# Reading a nanobody interface with ER membrane protein complex subunit 2

The target is ER membrane protein complex subunit 2 from Pentapetalae, possibly a single domain of it: MAKAQGNVSVAIESLDKYLEIFMADNDAWRELAEIYVSLQMYKPAAFCYEELILSQPMIPLYHLAYADIKESKK

The starting binder is a 119-residue nanobody (VHH): QVQLVESGGGLVQAGGTLKLSCAASGSIADMDSLAWYRQAPGKQRELVASINDVDRTLYADSVKGRFTISKDNAENTLYLRMNSLKPEDTAVYYCKADELINRRLYAYWGQGTQVTVSS

Computed backbone of the complex, before any changes:
Amino acid sequence: MAKAQGNVSVAIESLDKYLEIFMADNDAWRELAEIYVSLQMYKPAAFCYEELILSQPMIPLYHLAYADIKESKK
Amino acid sequence: QVQLVESGGGLVQAGGTLKLSCAASGSIADMDSLAWYRQAPGKQRELVASINDVDRTLYADSVKGRFTISKDNAENTLYLRMNSLKPEDTAVYYCKADELINRRLYAYWGQGTQVTVSS
């Protein structure tokens, strides 16, 4: 699936710049991970979930998403 | 640092074919994503096609079935074969590579090549 109306590259750049300053914003990390998954960029998506897991290691959904992303690379 | 240079653009009649090339100054084998984007005058840059590090591809709906992305790791070159071109495909086409180094994603962009499709 491609975003026919969206400018996904601008969204990634904006989120990257935002997160350089606001590194603890878990909603932004989650948003970025979802964009990377939609582009089939699984390694960057996995790192977003690693940041989420480091921040909130007791949330099972982040571990499940991380495992699912790792499986998708195969 | 990787530099990308696009070539193969030009003027073509509707229904025609073009093949774009993107030559990289370094290895593309380890890139997490290689992609073609395009930008028509007055419009935002949009994704056309991408190929990831396990060779899975993604196409914009507007080009699916007409365009094919491919790469040659030995030649460090990304390609876009464009068939059945339409005037609405007129745009500057950009090559993009994404590389994850030390937990940071680096994006590299080419300078672009103009594709003009006349009716």
């Amino acid at each position: 699936m491609a975003k026919a109306q969206g400018n996904v590259s601008v969204a990634i750049e904006s989120l990257d710049k935002y997160l350089e300053i606001f590194m603890a914003d878990n909603d932004a990390w989650r948003e970025l991970a979802e964009i990377y998954v939609s582009l089939q960029m699984y390694k960057p998506a996995a790192f977003c979930y690693e940041e989420l897991i480091l921040s909130q290691p007791m949330i099972p959904l982040y571990h499940l998403a991380y495992a699912d992303i790792k499986e998708s690379k195969k | 640092q990787v530099q990308l240079v696009e070539s193969g653009g030009g003027l073509v009649q509707a229904g025609g074919t073009l093949k774009l090339s993107c030559a990289a100054s370094g290895s593309i084998a380890d890139m997490d994503s290689l992609a073609w984007y395009r930008q028509a005058p007055g419009k935002q840059r949009e994704l056309v096609a991408s190929i990831n590090d396990v060779d899975r591809t993604l196409y914009a709906d507007s080009v699916k079935g007409r365009f094919t992305i491919s790469k040659d790791n030995a030649e460090n070159t990304l390609y876009l074969r464009m068939n059945s071109l339409k005037p609405e495909d007129t745009a500057v086409y950009y090559c993009k590579a994404d590389e994850l180094i030390n937990r940071r994603l680096y994006a590299y962009w080419g300078q672009g090549t103009q594709v003009t499709v006349s009716s």

The site is mostly helical. It takes in the target's Gly6 to Ile12, a stretch from Tyr36 to Phe47, and residues near the C-terminus. Numbering runs sequentially along each chain, with no antibody scheme applied.

Every structure and binding effect described here comes from computation, and none from measurement. Each candidate is compared with its parent, the best design so far. The first parent is the starting nanobody, which has no reliable modelled position on the target.

## The CDR2 and CDR1 loops

What happens when CDR2 takes S50L and D53E together?

Result: computed binding goes down, and the parent stays. One substitution replaces a small hydroxyl side chain with a hydrophobic one, and the other lengthens an acid. Neither design docks convincingly, so contacts cannot explain the difference.

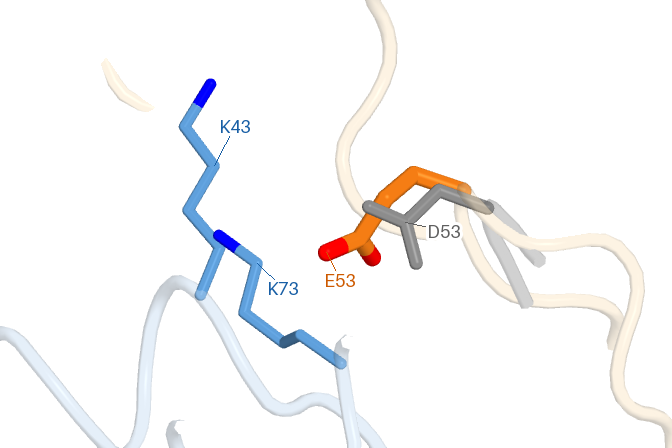
D53E is shown near the target's Lys43 and Lys73, with the old side chain gray, the new one orange and target residues blue, as in all the close-ups. Only one of the repeated predictions is pictured each time, with dashes for its possible hydrogen bonds; only those that persist from model to model count as bonds in the text.

How does S33F, in CDR1, fare?

Result: a predicted gain, and this candidate becomes the parent. With serine there was no dependable pose, whereas Phe33 now rests against the target's Leu39 and Met41. A large nonpolar ring suits those hydrophobic side chains and probably gives the nanobody an anchor.

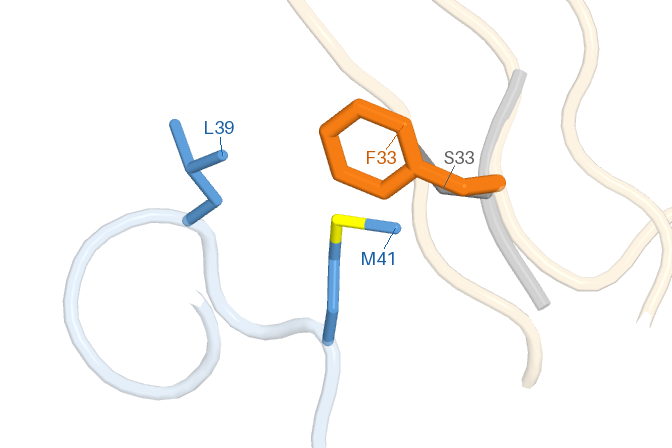
S33F is shown with the target's Leu39 and Met41.

## CDR1, CDR3 and the target's helical face

What follows from combining F33E with K96N in CDR3?

Result: predicted affinity falls sharply. In the parent, Phe33 covers the target's Leu39 and Met41, while Lys96 only grazes its Ser9. The candidate has no trustworthy pose. A carboxylate is a poor partner for a hydrophobic patch, but either substitution could be responsible.

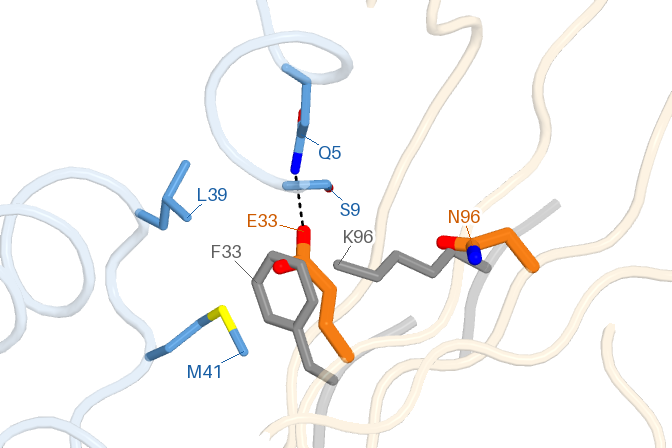
F33E and K96N are shown with the target's Gln5, Ser9, Leu39 and Met41.

What does K96R do alone?

Result: a large predicted loss. Arginine keeps the positive charge in a longer, broader side chain, yet the complex is no longer placed with confidence. Lysine's faint contact with the target's Ser9 does not explain so strong an effect.

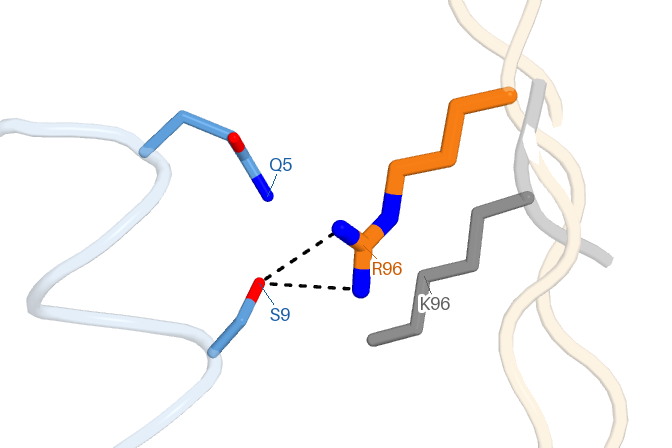
K96R is shown with the target's Gln5 and Ser9.

And F33A by itself?

Result: computed binding drops steeply, and the pose becomes uncertain. Alanine is nonpolar but has only a methyl group to offer the target's Leu39 and Met41. Taken with the original serine, this suggests that position 33 needs hydrophobic bulk.

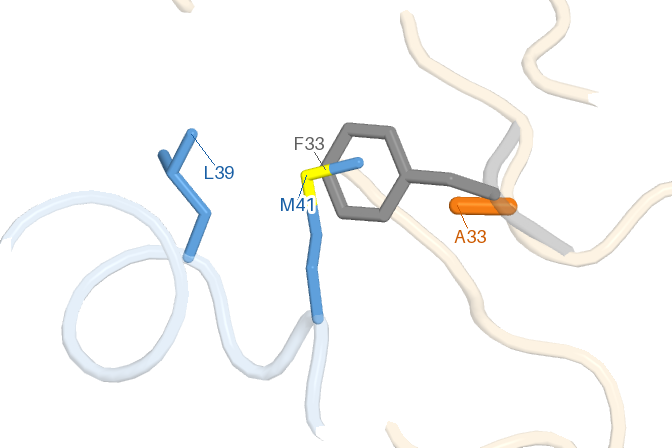
F33A, laid onto the parent's pose, is shown with the target's Leu39 and Met41.

What comes of pairing D53E in CDR2 with R103S in CDR3?

Result: the predicted loss is large. The parent's Asp53 forms a salt bridge with the target's Lys43, and its Arg103 lies against Phe47 while pairing with Glu50 and Glu51. The candidate has no settled pose. Glutamate may misplace the charge, or serine may be too small to cover the ring, and this pair cannot separate the two.

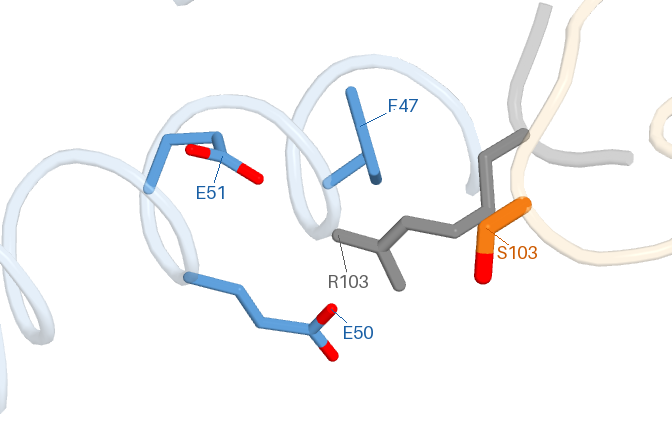
R103S is shown with the target's Phe47, Glu50 and Glu51.

How does the design respond to L105Y in CDR3?

Result: predicted affinity falls a long way. Leu105 nestles among the target's Tyr36, Met41 and Pro44, and with tyrosine no credible pose remains. A longer, rigid side chain with a polar tip may not fit that space. The parent still carries S33F alone.

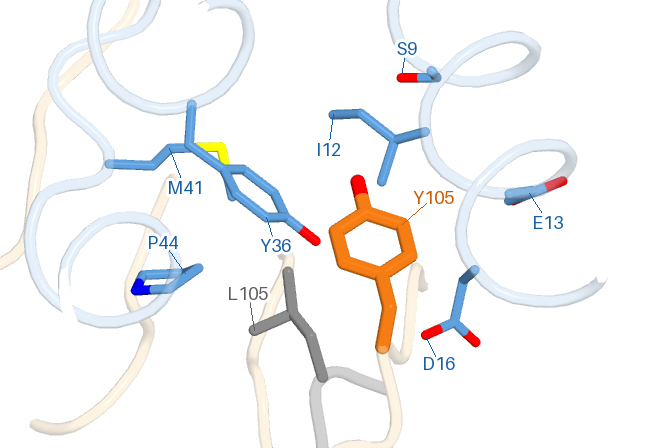
L105Y is shown with nearby target residues, including Ile12, Tyr36, Met41 and Pro44.

## The surface around Lys43

What do L100W and R103H do together in CDR3?

Result: computed binding goes up, and both are carried forward. Leu100 touched the target's Lys43 and Phe47, and the broader Trp100 keeps both and adds Pro44. His103 still lies on Phe47 but gives up arginine's salt bridges to Glu50 and Glu51. The binder's Trp109 also loses contact with the target's Ser9.

Wider aromatic packing plausibly outweighs these losses, though neither substitution can be credited alone. The two salt bridges are evidently dispensable in this design.

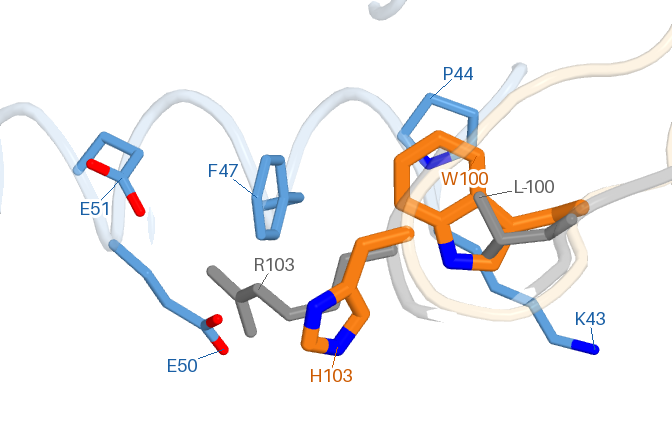
L100W and R103H are shown with the target's Lys43, Pro44, Phe47, Glu50 and Glu51.

What about D53A with L58F, both in CDR2?

Result: a heavy predicted loss, with no reliable docking. Alanine cannot make Asp53's salt bridge to the target's Lys43. Phenylalanine also brings a larger, flatter shape to where Leu58 fitted against the target's Leu39 and Gln40. Lost charge pairing, crowding or both could be the cause.

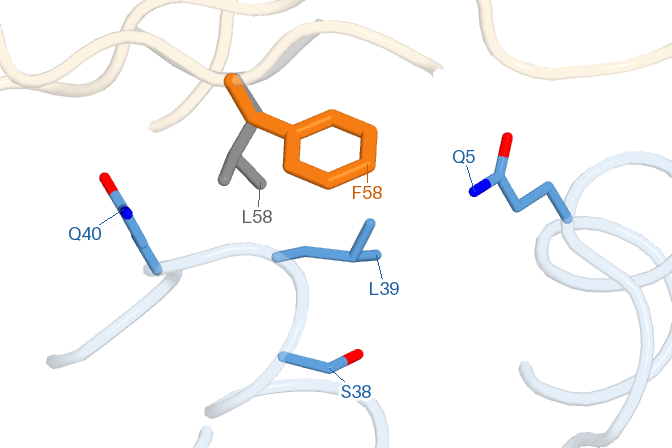
L58F is shown with the target's Gln5, Ser38, Leu39 and Gln40.

What is the effect of D32I in CDR1 together with D98Y in CDR3?

Result: predicted affinity rises, making this the new parent. Asp32 had a salt bridge to the target's Lys43, and Ile32 instead packs against Met41 and Pro44. Asp98 touched only the target's Met41, whereas Tyr98 reaches Ile12 as well. The binder's Lys96 also gains a salt bridge to the target's Glu13.

Two acids beside a largely nonpolar surface have given way to side chains that can cover it. That is a likely reason for the gain, although the share of each is unknown.

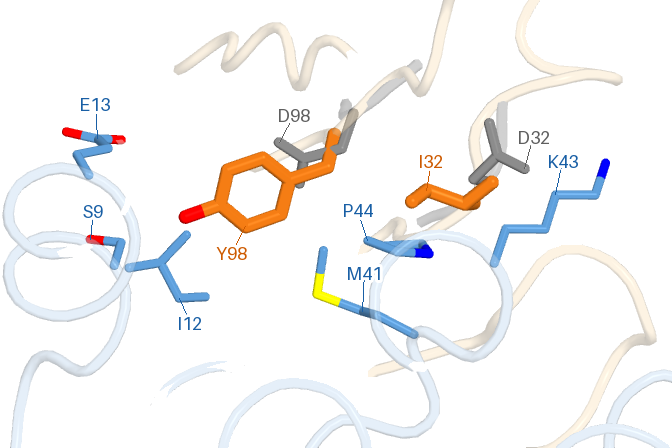
D32I and D98Y are shown with the target's Ser9, Ile12, Glu13, Met41, Lys43 and Pro44.

## CDR2 beside Gln40

Where does T57D leave the design?

Result: computed binding is about level, so the parent is kept. Threonine and aspartate both just brush the target's Gln40, which suggests an exposed position. Elsewhere, the binder's Tyr98 gains packing and a hydrogen bond with the target's Glu13, while its Leu105 loses contact with the target's Met41.

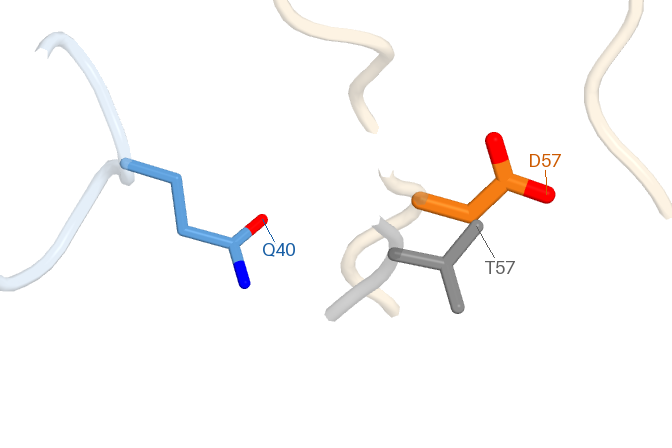
T57D is shown with the target's Gln40.

What does one extra methylene do in N52Q?

Result: computed binding goes far down. Asn52 both packs against the target's Gln40 and hydrogen-bonds to its backbone, but Gln52 keeps only the packing. The binder's Arg56 also leaves the target's Ser72, and a new backbone hydrogen bond from the binder's Arg45 to the target's Gly6 does not compensate.

Tyr98 and Leu105 shift as they did with T57D, where the net effect was negligible. The likelier cause is therefore in CDR2, where the longer amide seems to miss its backbone partner.

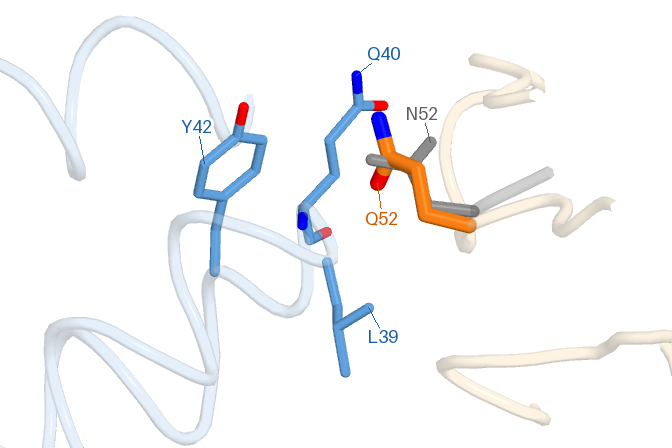
N52Q is shown with the target's Leu39, Gln40 and Tyr42.

How does L58I compare?

Result: predicted affinity is essentially unchanged, and Leu58 stays. Isoleucine meets the same target residues, Leu39 and Gln40. Either branching pattern seems acceptable in an aliphatic side chain of this size.

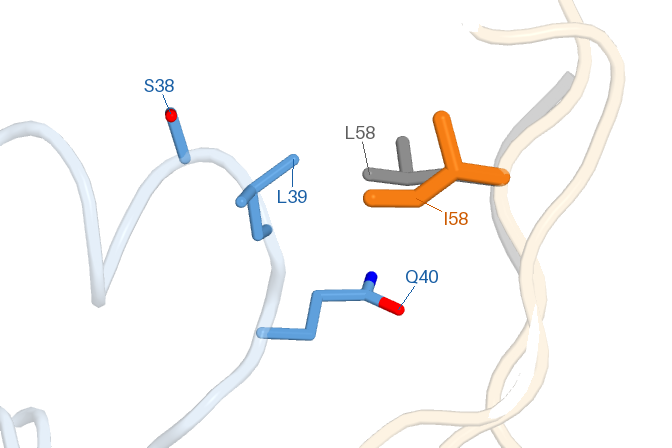
L58I is shown with the target's Ser38, Leu39 and Gln40.

## The two ends of the target chain

What happens with Y98K in CDR3?

Result: a large predicted loss. Tyr98 lay across the target's Ile12 and Met41, and with lysine the pose is no longer dependable. A flexible, positively charged chain is probably a poor replacement for the ring. Charge alone is not the whole explanation, since earlier parents docked with aspartate here.

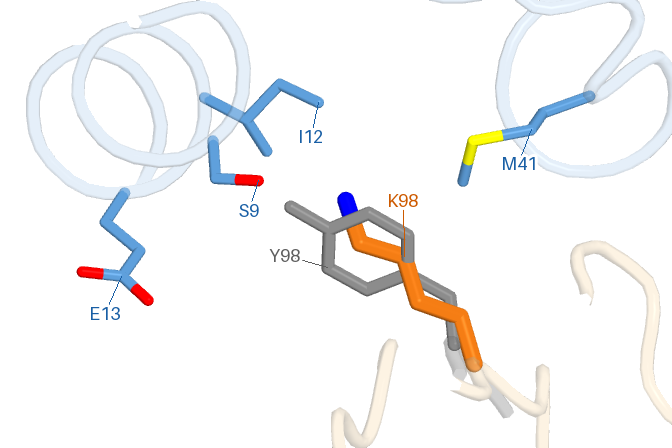
Y98K is shown with the target's Ser9, Ile12, Glu13 and Met41.

What does V54I do in CDR2?

Result: computed binding holds roughly steady, and the substitution is not kept. Val54 skims the target's Ser72, Lys73 and Lys74, while the longer isoleucine packs against Lys73. Extra contact with a flexible lysine at the end of the chain appears to be worth little.

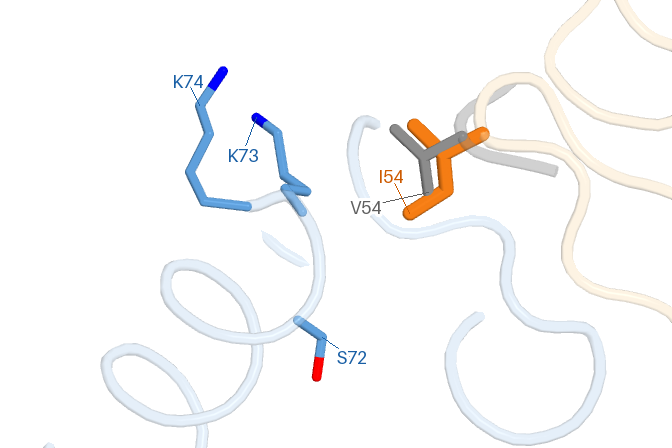
V54I is shown with the target's Ser72, Lys73 and Lys74.

How do R56K in CDR2 and Y98P in CDR3 fare together?

Result: predicted affinity falls steeply, and no convincing pose survives. The parent's Arg56 rests on the target's Ser72, and its Tyr98 on Ile12 and Met41. Proline removes the aromatic ring and constrains the backbone, which could be enough to explain the loss. The milder change to lysine cannot be judged separately.

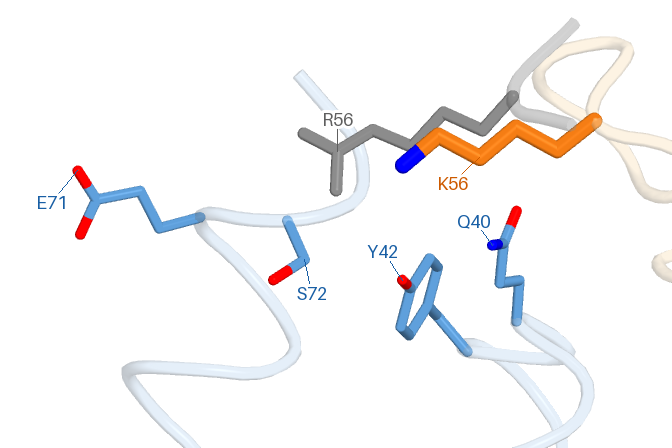
R56K is shown with the target's Gln40, Tyr42, Glu71 and Ser72.

What follows from N52D with R56P in CDR2?

Result: the predicted loss is severe, and the nanobody's placement becomes uncertain. Aspartate has asparagine's length but cannot donate a side-chain hydrogen bond, which may break the link to the target's Gln40 backbone. Proline takes away the arginine that reached the target's Ser72 and may distort the loop. Either could be decisive.

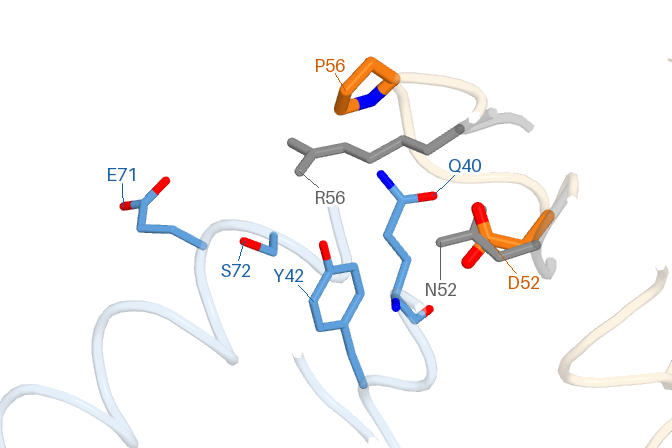
N52D and R56P, laid onto the parent's pose, are shown with the target's Gln40, Tyr42, Glu71 and Ser72.

What does K96H do in CDR3?

Result: a predicted gain, and the substitution is kept. His96 gives up lysine's salt bridge to the target's Glu13 and only grazes Ser9. Meanwhile, the binder's Leu47 gains a backbone-to-backbone hydrogen bond with the target's Gly6, and its Trp109 returns to the target's Ser9.

Histidine may let the framework settle closer to the target. Size alone is not a sufficient explanation, because the smaller asparagine was part of a large predicted loss, albeit alongside F33E in an earlier parent.

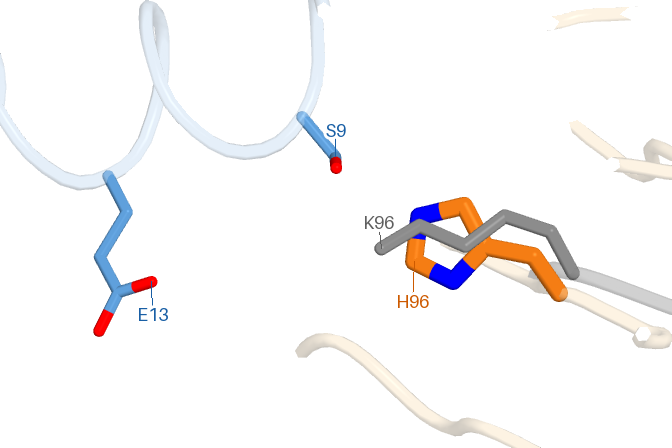
K96H is shown with the target's Ser9 and Glu13.

## The whole interface

The best design carries D32I, S33F, K96H, D98Y, L100W and R103H: QVQLVESGGGLVQAGGTLKLSCAASGSIADMIFLAWYRQAPGKQRELVASINDVDRTLYADSVKGRFTISKDNAENTLYLRMNSLKPEDTAVYYCHAYEWINHRLYAYWGQGTQVTVSS

Its predicted binding is far better than that of the starting nanobody, and its modelled interface is of moderate confidence.

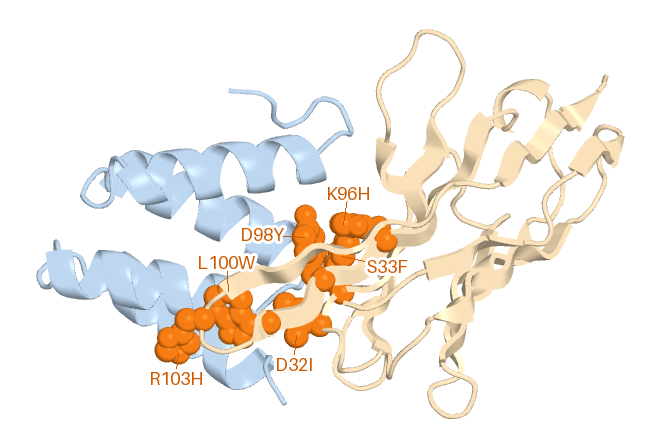
The whole final complex is shown with the target pale blue, the binder pale orange and the side chains that differ from the start as orange spheres.

What does this target want from a binder? The predictions favor nonpolar cover over the surface around its Met41. The binder's position 33 needs a large hydrophobic side chain such as phenylalanine for Leu39 and Met41, and position 105 prefers leucine to tyrosine against Tyr36 and Met41. Leucine or isoleucine serves at position 58, beside Leu39 and Gln40.

The binder's Ile32 on Pro44, Tyr98 on Ile12 and Met41, Trp100 on Lys43, Pro44 and Phe47, and His103 on Phe47 extend that cover. These four arrived in pairs, so their individual contributions are less certain.

Among polar contacts, the predictions favor the binder's Asn52, with just the reach for the target's Gln40 backbone. Its Asp53, paired with the target's Lys43, also looks worth keeping, though it was never changed alone. Histidine is preferred at position 96, where it accompanies framework contacts from Tyr37, Glu46, Leu47 and Trp109 to the target's Gly6, Val8 and Ser9. Positions 54 and 57 tolerate the modest changes tried.

The predictions argue against a small side chain at 33, glutamine at 52, arginine at 96, lysine at 98 and tyrosine at 105, and give weaker grounds for avoiding proline at 56 or 98. Nor do they favor keeping every salt bridge, since three of the predicted gains came with the loss of at least one.